# Side-chain substitutions in a minibinder against YuxK

The target is the DCC family thiol-disulfide oxidoreductase YuxK from Alphaproteobacteria.

Target sequence: MTHDNAVTAYFDGLCPICVHEMAHYAQAAPALIQLHDCNGEIPDDIDRDSALASLHVRLPDGAIVDGWLAFIAIWERMPGRHWRWLAALTRPAPIRIPLNRIYLWLAPYRPRRNCRDGVCATDRR

Starting binder sequence: DDDDEEEIRKFKEKMLEIAEEAAEEFAEEAEENGENGEKAKLLAKAVVAIFYIWYYLIFLDNN

Modelled complex:
């Protein structure tokens, strides 16, 4: 069954934290949340470097949101009231903008795998 | 993978550290800004709580 409310999350498939988080979302709401690894082919309207630095989500109307807004779009589609409370609580700009700034400060600290022949290891020690 | 688990733990600790640093920064602004300072103080507490909730939700779902 096709869903009008479904979104696609563009994420860094070489980032173990990102993979863990996105897998949780897609497993909980597989009809509403589709995953797309940005290390492969990506749409022309998404910059790869931006998508590797922060989560990007394509909304049902085709628009792209990124950063904390992308998480909000996912959380609004998750089962469970706590995810929807998290989305609603963080949507107002006075809360969202500082959170988004902190999220972006974290980008350089996210570990990324160096995968070779199906064997993956994080470059960090 | 043990290497991935250790790097994930380090990132989680860094995430909470940055949230605490941001909360301290907001609290300093609150002392300086009067009316907006009360909002900044509340925001600092909310930011830390939100990151802790986010951490909890991501890593509790099946364990």
């Amino acid at each position: 069954m096709t869903h009008d409310n479904a979104v696609t999350a563009y994420f860094d498939g070489l980032c173990p934290i990102c993979v863990h988080e996105m897998a949780h979302y897609a497993q909980a709401a597989p009809a509403l949340i589709q995953l797309h690894d940005c290390n492969g082919e990506i749409p022309d309207d998404i910059d790869r470097d931006s998508a590797l630095a922060s989560l990007h989500v394509r909304l049902p109307d085709g628009a792209i949101v990124d950063g904390w807004l992308a998480f909000i779009a996912i959380w609004e589609r998750m089962p469970g009231r706590h995810w929807r409370w998290l989305a609603a609580l963080t949507r107002p700009a006075p809360i969202r903008i500082p959170l988004n700034r902190i999220y972006l400060w974290l980008a350089p600290y996210r570990p990324r795998r160096n995968c070779r022949d199906g064997v993956c290891a994080t470059d960090r020690r | 993978d043990d290497d991935d688990e250790e790097e994930i733990r380090k990132f989680k600790e860094k995430m909470l550290e940055i949230a605490e640093e941001a909360a301290e920064e907001f609290a300093e602004e609150a002392e300086e800004n009067g009316e907006n300072g009360e909002k900044a103080k509340l925001l600092a507490k909310a930011v830390v709580a939100i990151f802790y909730i986010w951490y909890y939700l991501i890593f509790l779902d099946n364990n």

Nothing here is measured: all structures and effects on binding are computed predictions.

## Design 1: W54H

For binding to the target, W54H is predicted to be detrimental. In the binder's second helix, Trp54 hydrogen-bonds to target Glu21 and lies against Trp68, Phe71, Trp75 and Tyr103. Histidine probably covers less of this aromatic cluster, although the variant cannot be placed reliably. The starting binder remains the parent sequence.

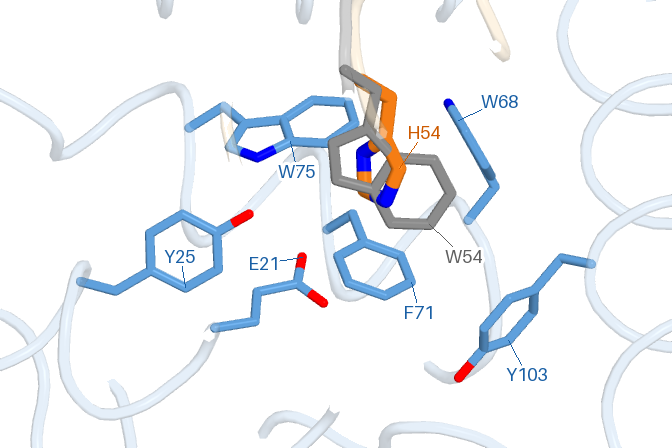
W54H, with the old side chain gray, the new one orange, and target residues including Glu21, Trp68 and Trp75 blue. Throughout, dashed lines are the polar contacts of just the one model drawn; the text counts only contacts that most of the models share.

## Design 2: A22G/I58V

In the model, A22G/I58V appears to boost binding. Where binder Ala22 rests on target Ile102, glycine only grazes the surface, and nearby binder Glu25 gains contact with target Trp105. Binder Val58 keeps the backbone hydrogen bond to target His20 and the contact with Glu21, but leaves Tyr25. Smaller residues may let the helices settle differently, though neither substitution is tested alone. Both enter the parent sequence.

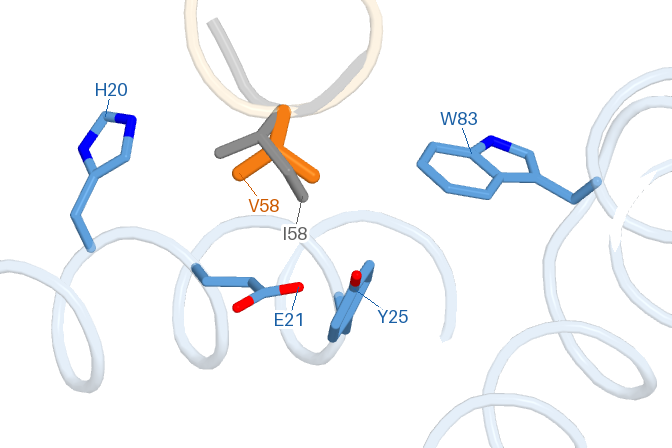
I58V beside target His20, Glu21 and Tyr25.

## Design 3: F26W

The predicted affinity of the F26W variant comes out behind that of the parent sequence. Binder Phe26 touches target Pro98, and tryptophan reaches Ile97 as well. The added contact does not explain the loss, and Phe26 stays.

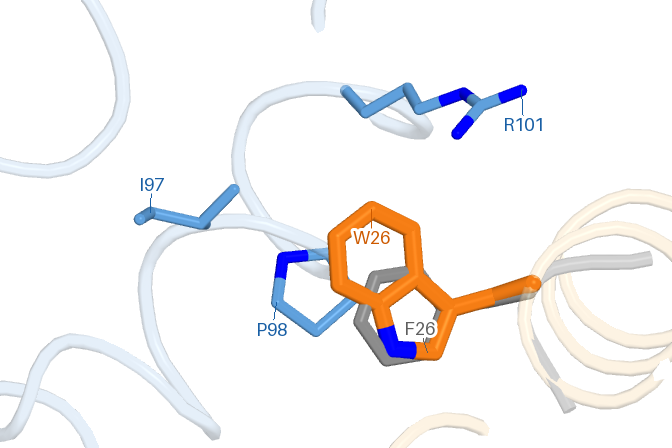
F26W near target Ile97, Pro98 and Arg101.

## Design 4: D4M/E7L

In a word, the prediction for D4M/E7L is better. Binder residue 4 gives up a salt bridge to target Arg113, keeps Pro16 and gains His20. Binder residue 7 adds target Pro16 and Thr122 to its contact with Pro111, while binder Trp54 gains a hydrogen bond to target Tyr25. Nonpolar side chains plausibly suit the proline rings better than carboxylates do. The pair is carried forward.

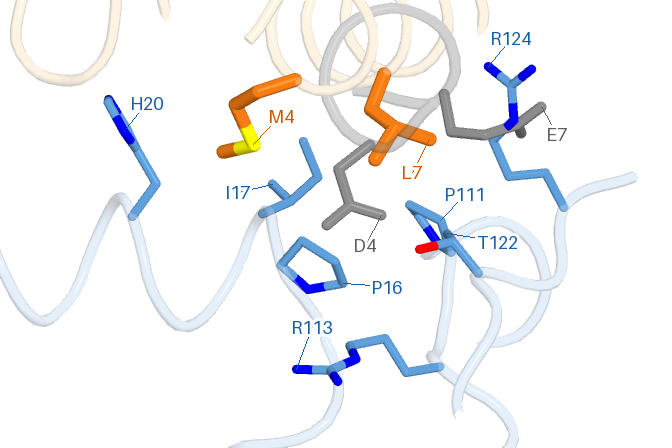
D4M/E7L among target Pro16, His20, Pro111, Arg113 and Thr122.

## Design 5: K14R/L43V

Compared with the parent sequence, K14R/L43V produces looser predicted binding. Binder Arg14 adds a hydrogen bond to target Tyr109, which lysine already touches. Binder Val43 meets target Ile95 as leucine does, but binder Ile50 loses target Leu86. The cost cannot be assigned to either substitution, and neither is kept.

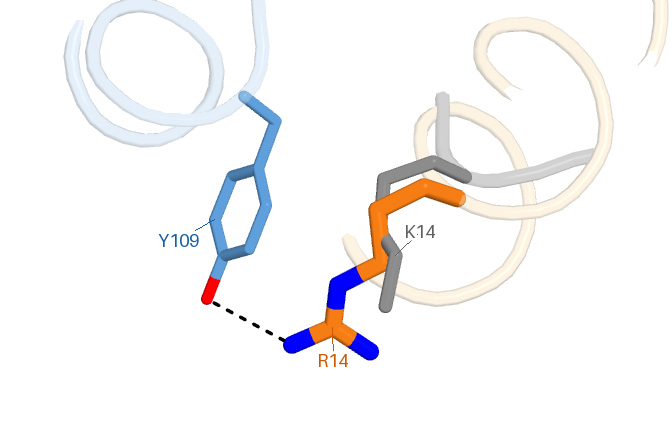
K14R beside target Tyr109.

## Design 6: E29Y/L43V

E29Y/L43V is computed to be detrimental to binding. Tyrosine removes the salt bridge from binder Glu29 to target Arg101 and finds no lasting partner. Binder Val43 still meets target Ile95, and binder Asn62 gains target His24. L43V is shared with the preceding design, which casts suspicion on valine without isolating it. The parent sequence stands.

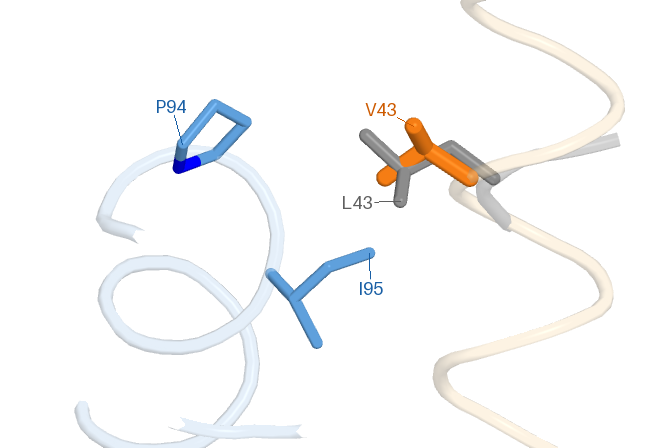
L43V near target Pro94 and Ile95.

## Design 7: W54H

On the present parent sequence, W54H appears to compromise modelled binding severely. Binder His54 keeps the hydrogen bond to target Glu21 and the contact with Trp75, but loses the bond to Tyr25 and the packing against Trp68, Phe71 and Tyr103. Binder Met4, Ile50 and Val58 also shed contacts. Here the smaller ring seems to sacrifice both polar and aromatic interactions, and Trp54 is retained.

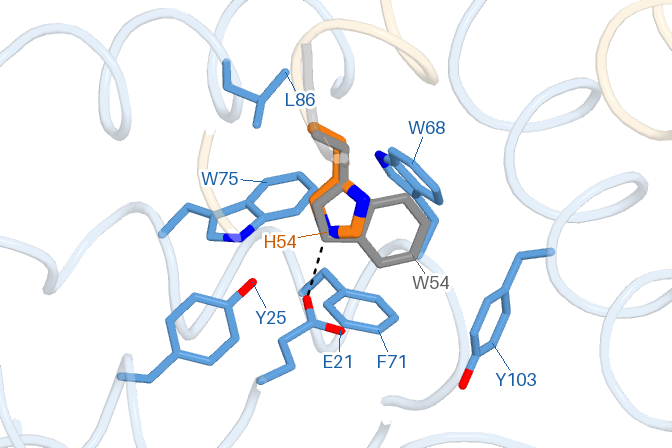
W54H among target Glu21, Tyr25, Trp68, Phe71, Trp75 and Tyr103.

## Design 8: E29A/I50V

Set against the parent sequence, E29A/I50V comes out about even in predicted affinity. Binder Ala29 cannot form the salt bridge to target Arg101. Binder Val50 loses target Leu86 but holds Trp68, Thr90 and Leu99. Neither lost interaction seems essential, but the pair is not adopted.

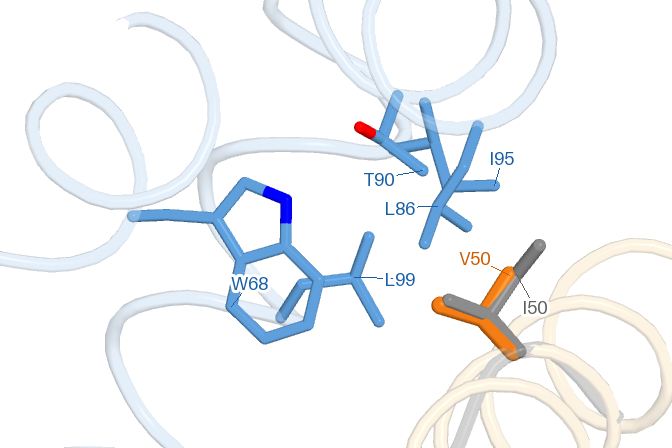
I50V with target Trp68, Leu86, Thr90 and Leu99.

## Design 9: F51K

Put briefly, predicted binding with F51K is much worse. Binder Phe51 sits against target Trp68, Leu99 and Ile102, whereas the lysine variant has no dependable bound arrangement. Burying a charge in this hydrophobic patch is probably costly, and Phe51 stays.

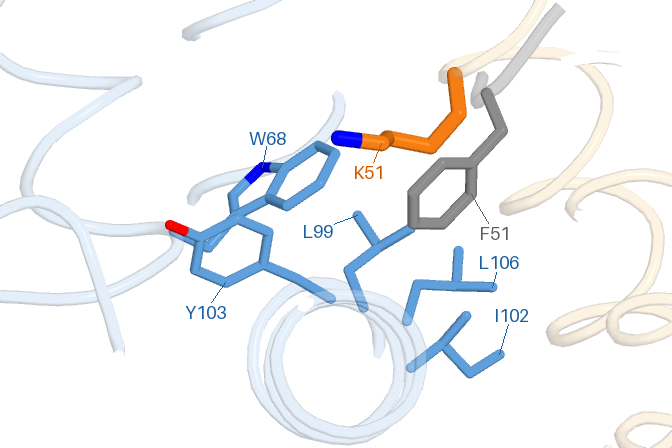
F51K with target Trp68, Leu99 and Ile102.

## Design 10: V47N

V47N produces far looser computed binding than the parent sequence. Binder Val47 touches target Pro98 and Leu99, but asparagine keeps only Leu99. Binder Leu43 and Ile50 also lose target Ile95 and Leu86, respectively. The amide likely gives up water without finding hydrogen-bond partners, and the substitution is dropped.

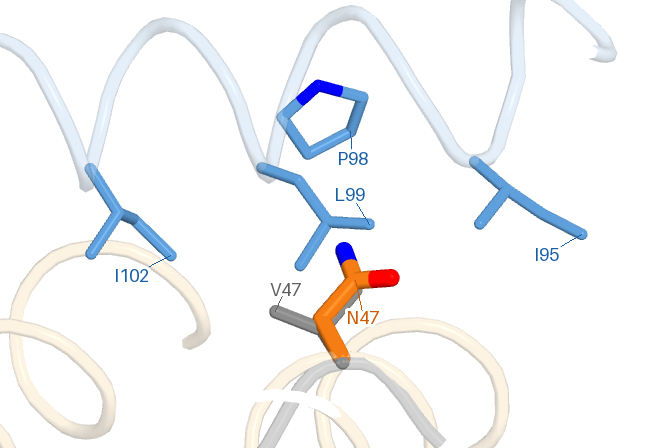
V47N near target Ile95, Pro98 and Leu99.

## Design 11: F11W

For binding to the target, F11W is predicted to be beneficial. In the binder's first helix, Trp11 preserves phenylalanine's contacts with target Ile17, Leu106 and Arg110 and adds Tyr109. The broader indole ring seems to fill this site more completely, and it joins the parent sequence.

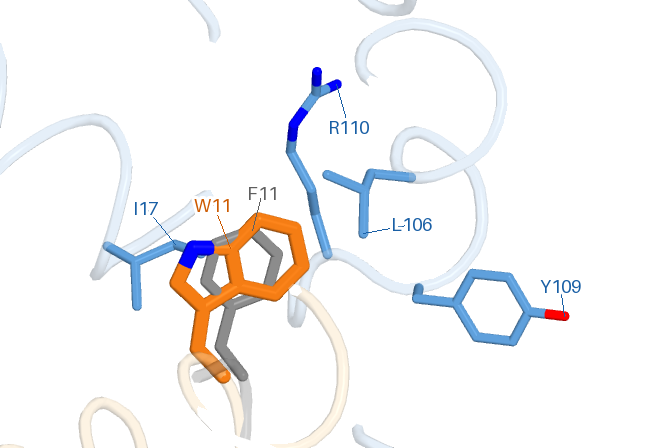
F11W among target Ile17, Leu106, Tyr109 and Arg110.

## Design 12: V47L

According to the calculation, V47L appears to strengthen binding. Binder Leu47 keeps target Pro98 and Leu99 and extends to Ile102, although binder Phe26 and Leu43 lose target Arg101 and Ile95, respectively. Longer nonpolar reach plausibly suits this face of the target helix. Leu47 is carried forward.

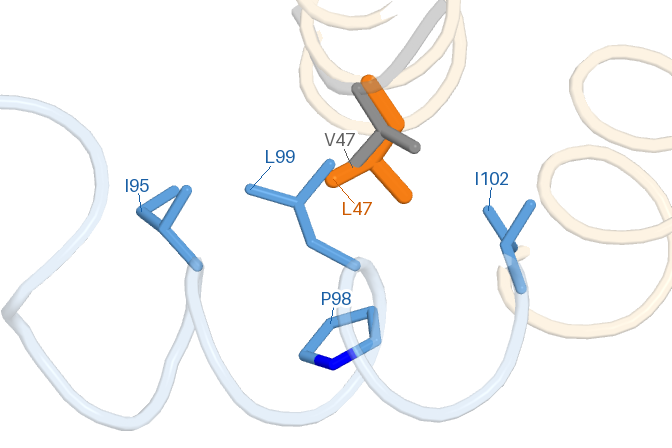
V47L beside target Pro98, Leu99 and Ile102.

## Design 13: E25A/W54H

The expected affinity of E25A/W54H comes out roughly level with that of the parent sequence. Binder Ala25 merely brushes target Trp105, on which glutamate rests. Binder His54 again loses much of the aromatic packing, but now hydrogen-bonds to both target Glu21 and Tyr25, which may compensate. Either E25A or the changed parent sequence could account for this tolerance. The pair is not kept.

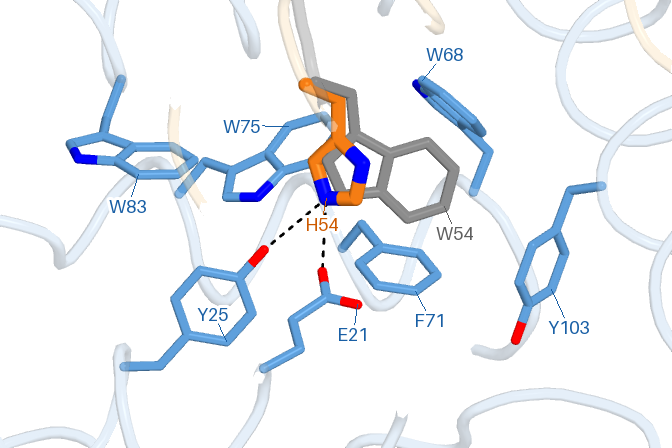
W54H with target Glu21, Tyr25 and Trp75.

## Design 14: I8V/K14R

In short, the prediction for I8V/K14R is much worse. Binder Val8 settles against target Ile17, which isoleucine only skims, while binder Leu7 loses that same residue. Binder Arg14 lies on target Tyr109 as lysine does. These modest changes do not explain so large a loss, and both substitutions are discarded.

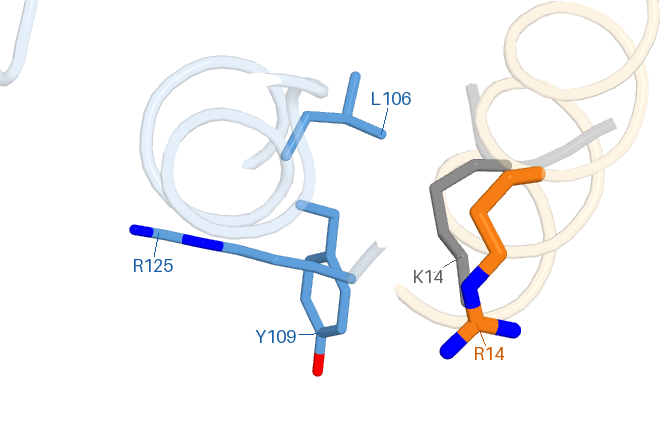
K14R near target Leu106, Tyr109 and Arg125.

## Design 15: L47I/V58H

Relative to the parent sequence, L47I/V58H gives far looser predicted binding. Binder Ile47 no longer reaches target Ile102, while binder His58 touches target Glu21 just as valine does. Binder Trp11 and Phe51 lose target Pro111 and Tyr103, respectively. Branching near the backbone at 47 or added bulk at 58 may disturb the fit, and neither is retained.

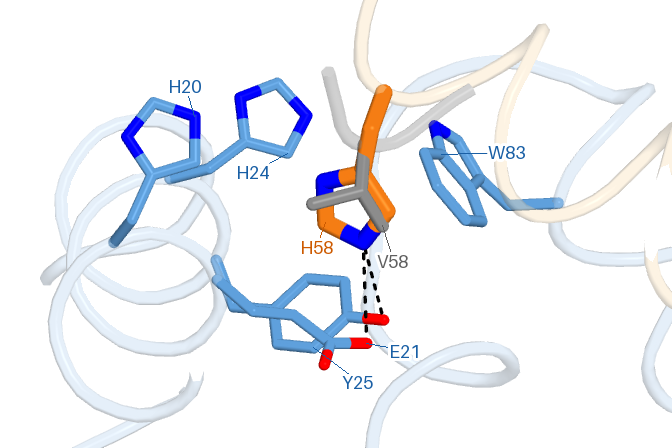
V58H beside target His20, Glu21, His24 and Tyr25.

## Design 16: K10E/E31I/W54H

K10E/E31I/W54H is modelled as beneficial for binding. Binder Glu10 forms a salt bridge to target Arg124, where lysine has no stable partner. Binder residue 31 makes no lasting target contact before or after. Binder His54 trades much of tryptophan's packing for a hydrogen bond to target Tyr25, keeping Glu21 and Trp75. The new charge pair is a plausible contributor, but no variant isolates it. All three substitutions enter the parent sequence.

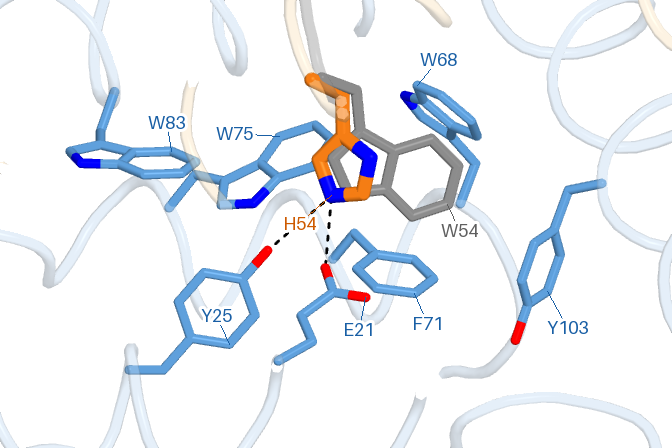
W54H among target Glu21, Tyr25, Trp68 and Trp75.

## Design 17: I18V/A46L

In the model, I18V/A46L appears to be about neutral. Binder Val18 keeps isoleucine's contacts with target Trp105, Leu106 and Tyr109. Binder Leu46 only just reaches target Ile95, where alanine makes no regular contact. Binder Ile50 gains target Leu89 as binder Glu25 loses target Trp105, so small changes may cancel. The parent sequence is unchanged.

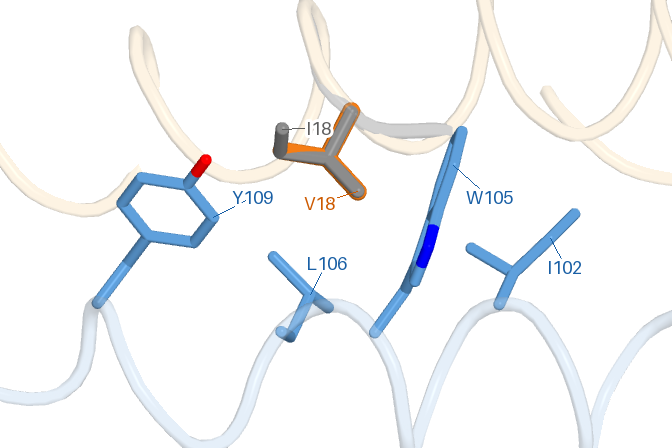
I18V with target Trp105, Leu106 and Tyr109.

## The resulting binder

The best binder overall is design 16, which carries D4M/E7L/K10E/F11W/A22G/E31I/V47L/W54H/I58V. It is predicted to bind far better than the starting binder, and its interface is modelled with confidence.

Final sequence: DDDMEELIREWKEKMLEIAEEGAEEFAEEAIENGENGEKAKLLAKALVAIFYIHYYLVFLDNN

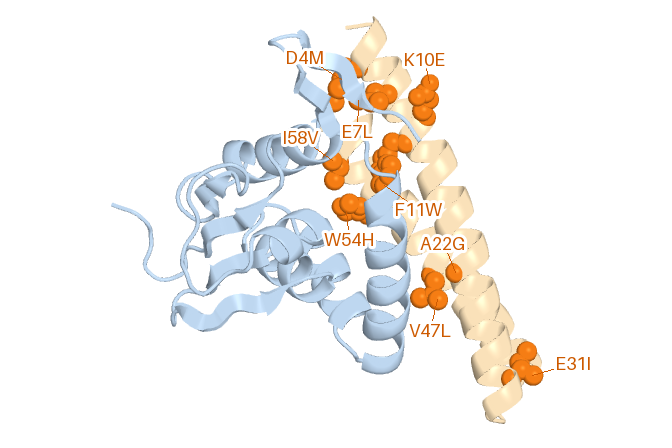
The final complex, with the target pale blue, the binder pale orange and side chains that differ from the start as orange spheres.

## What YuxK asks of a binder

The predictions favor a hydrophobic face spread over two helices. On the binder's first helix, tryptophan at 11 and aliphatic side chains at 15 and 18 cover the region around target Leu106 and Tyr109. Methionine at 4 and leucine at 7, tested together, suit target Pro16 and its surroundings. On the second helix, leucine at 47, isoleucine or valine at 50 and phenylalanine at 51 gather around target Leu99.

Polar groups are favored where they have partners. Binder position 54 takes a ring that hydrogen-bonds to target Glu21: tryptophan, or histidine in the combinations where it also bonds to target Tyr25. Glutamate at binder position 10, facing target Arg124, belongs to a favorable combination, as do glycine at 22 and valine at 58.

The predictions argue strongly against lysine at 51 and asparagine at 47, and also disfavor tryptophan at 26 and W54H alone in the backgrounds tested. K14R, L43V, I8V, E29Y, L47I and V58H occur only in unfavorable pairs, so they warrant caution although their individual costs are unknown.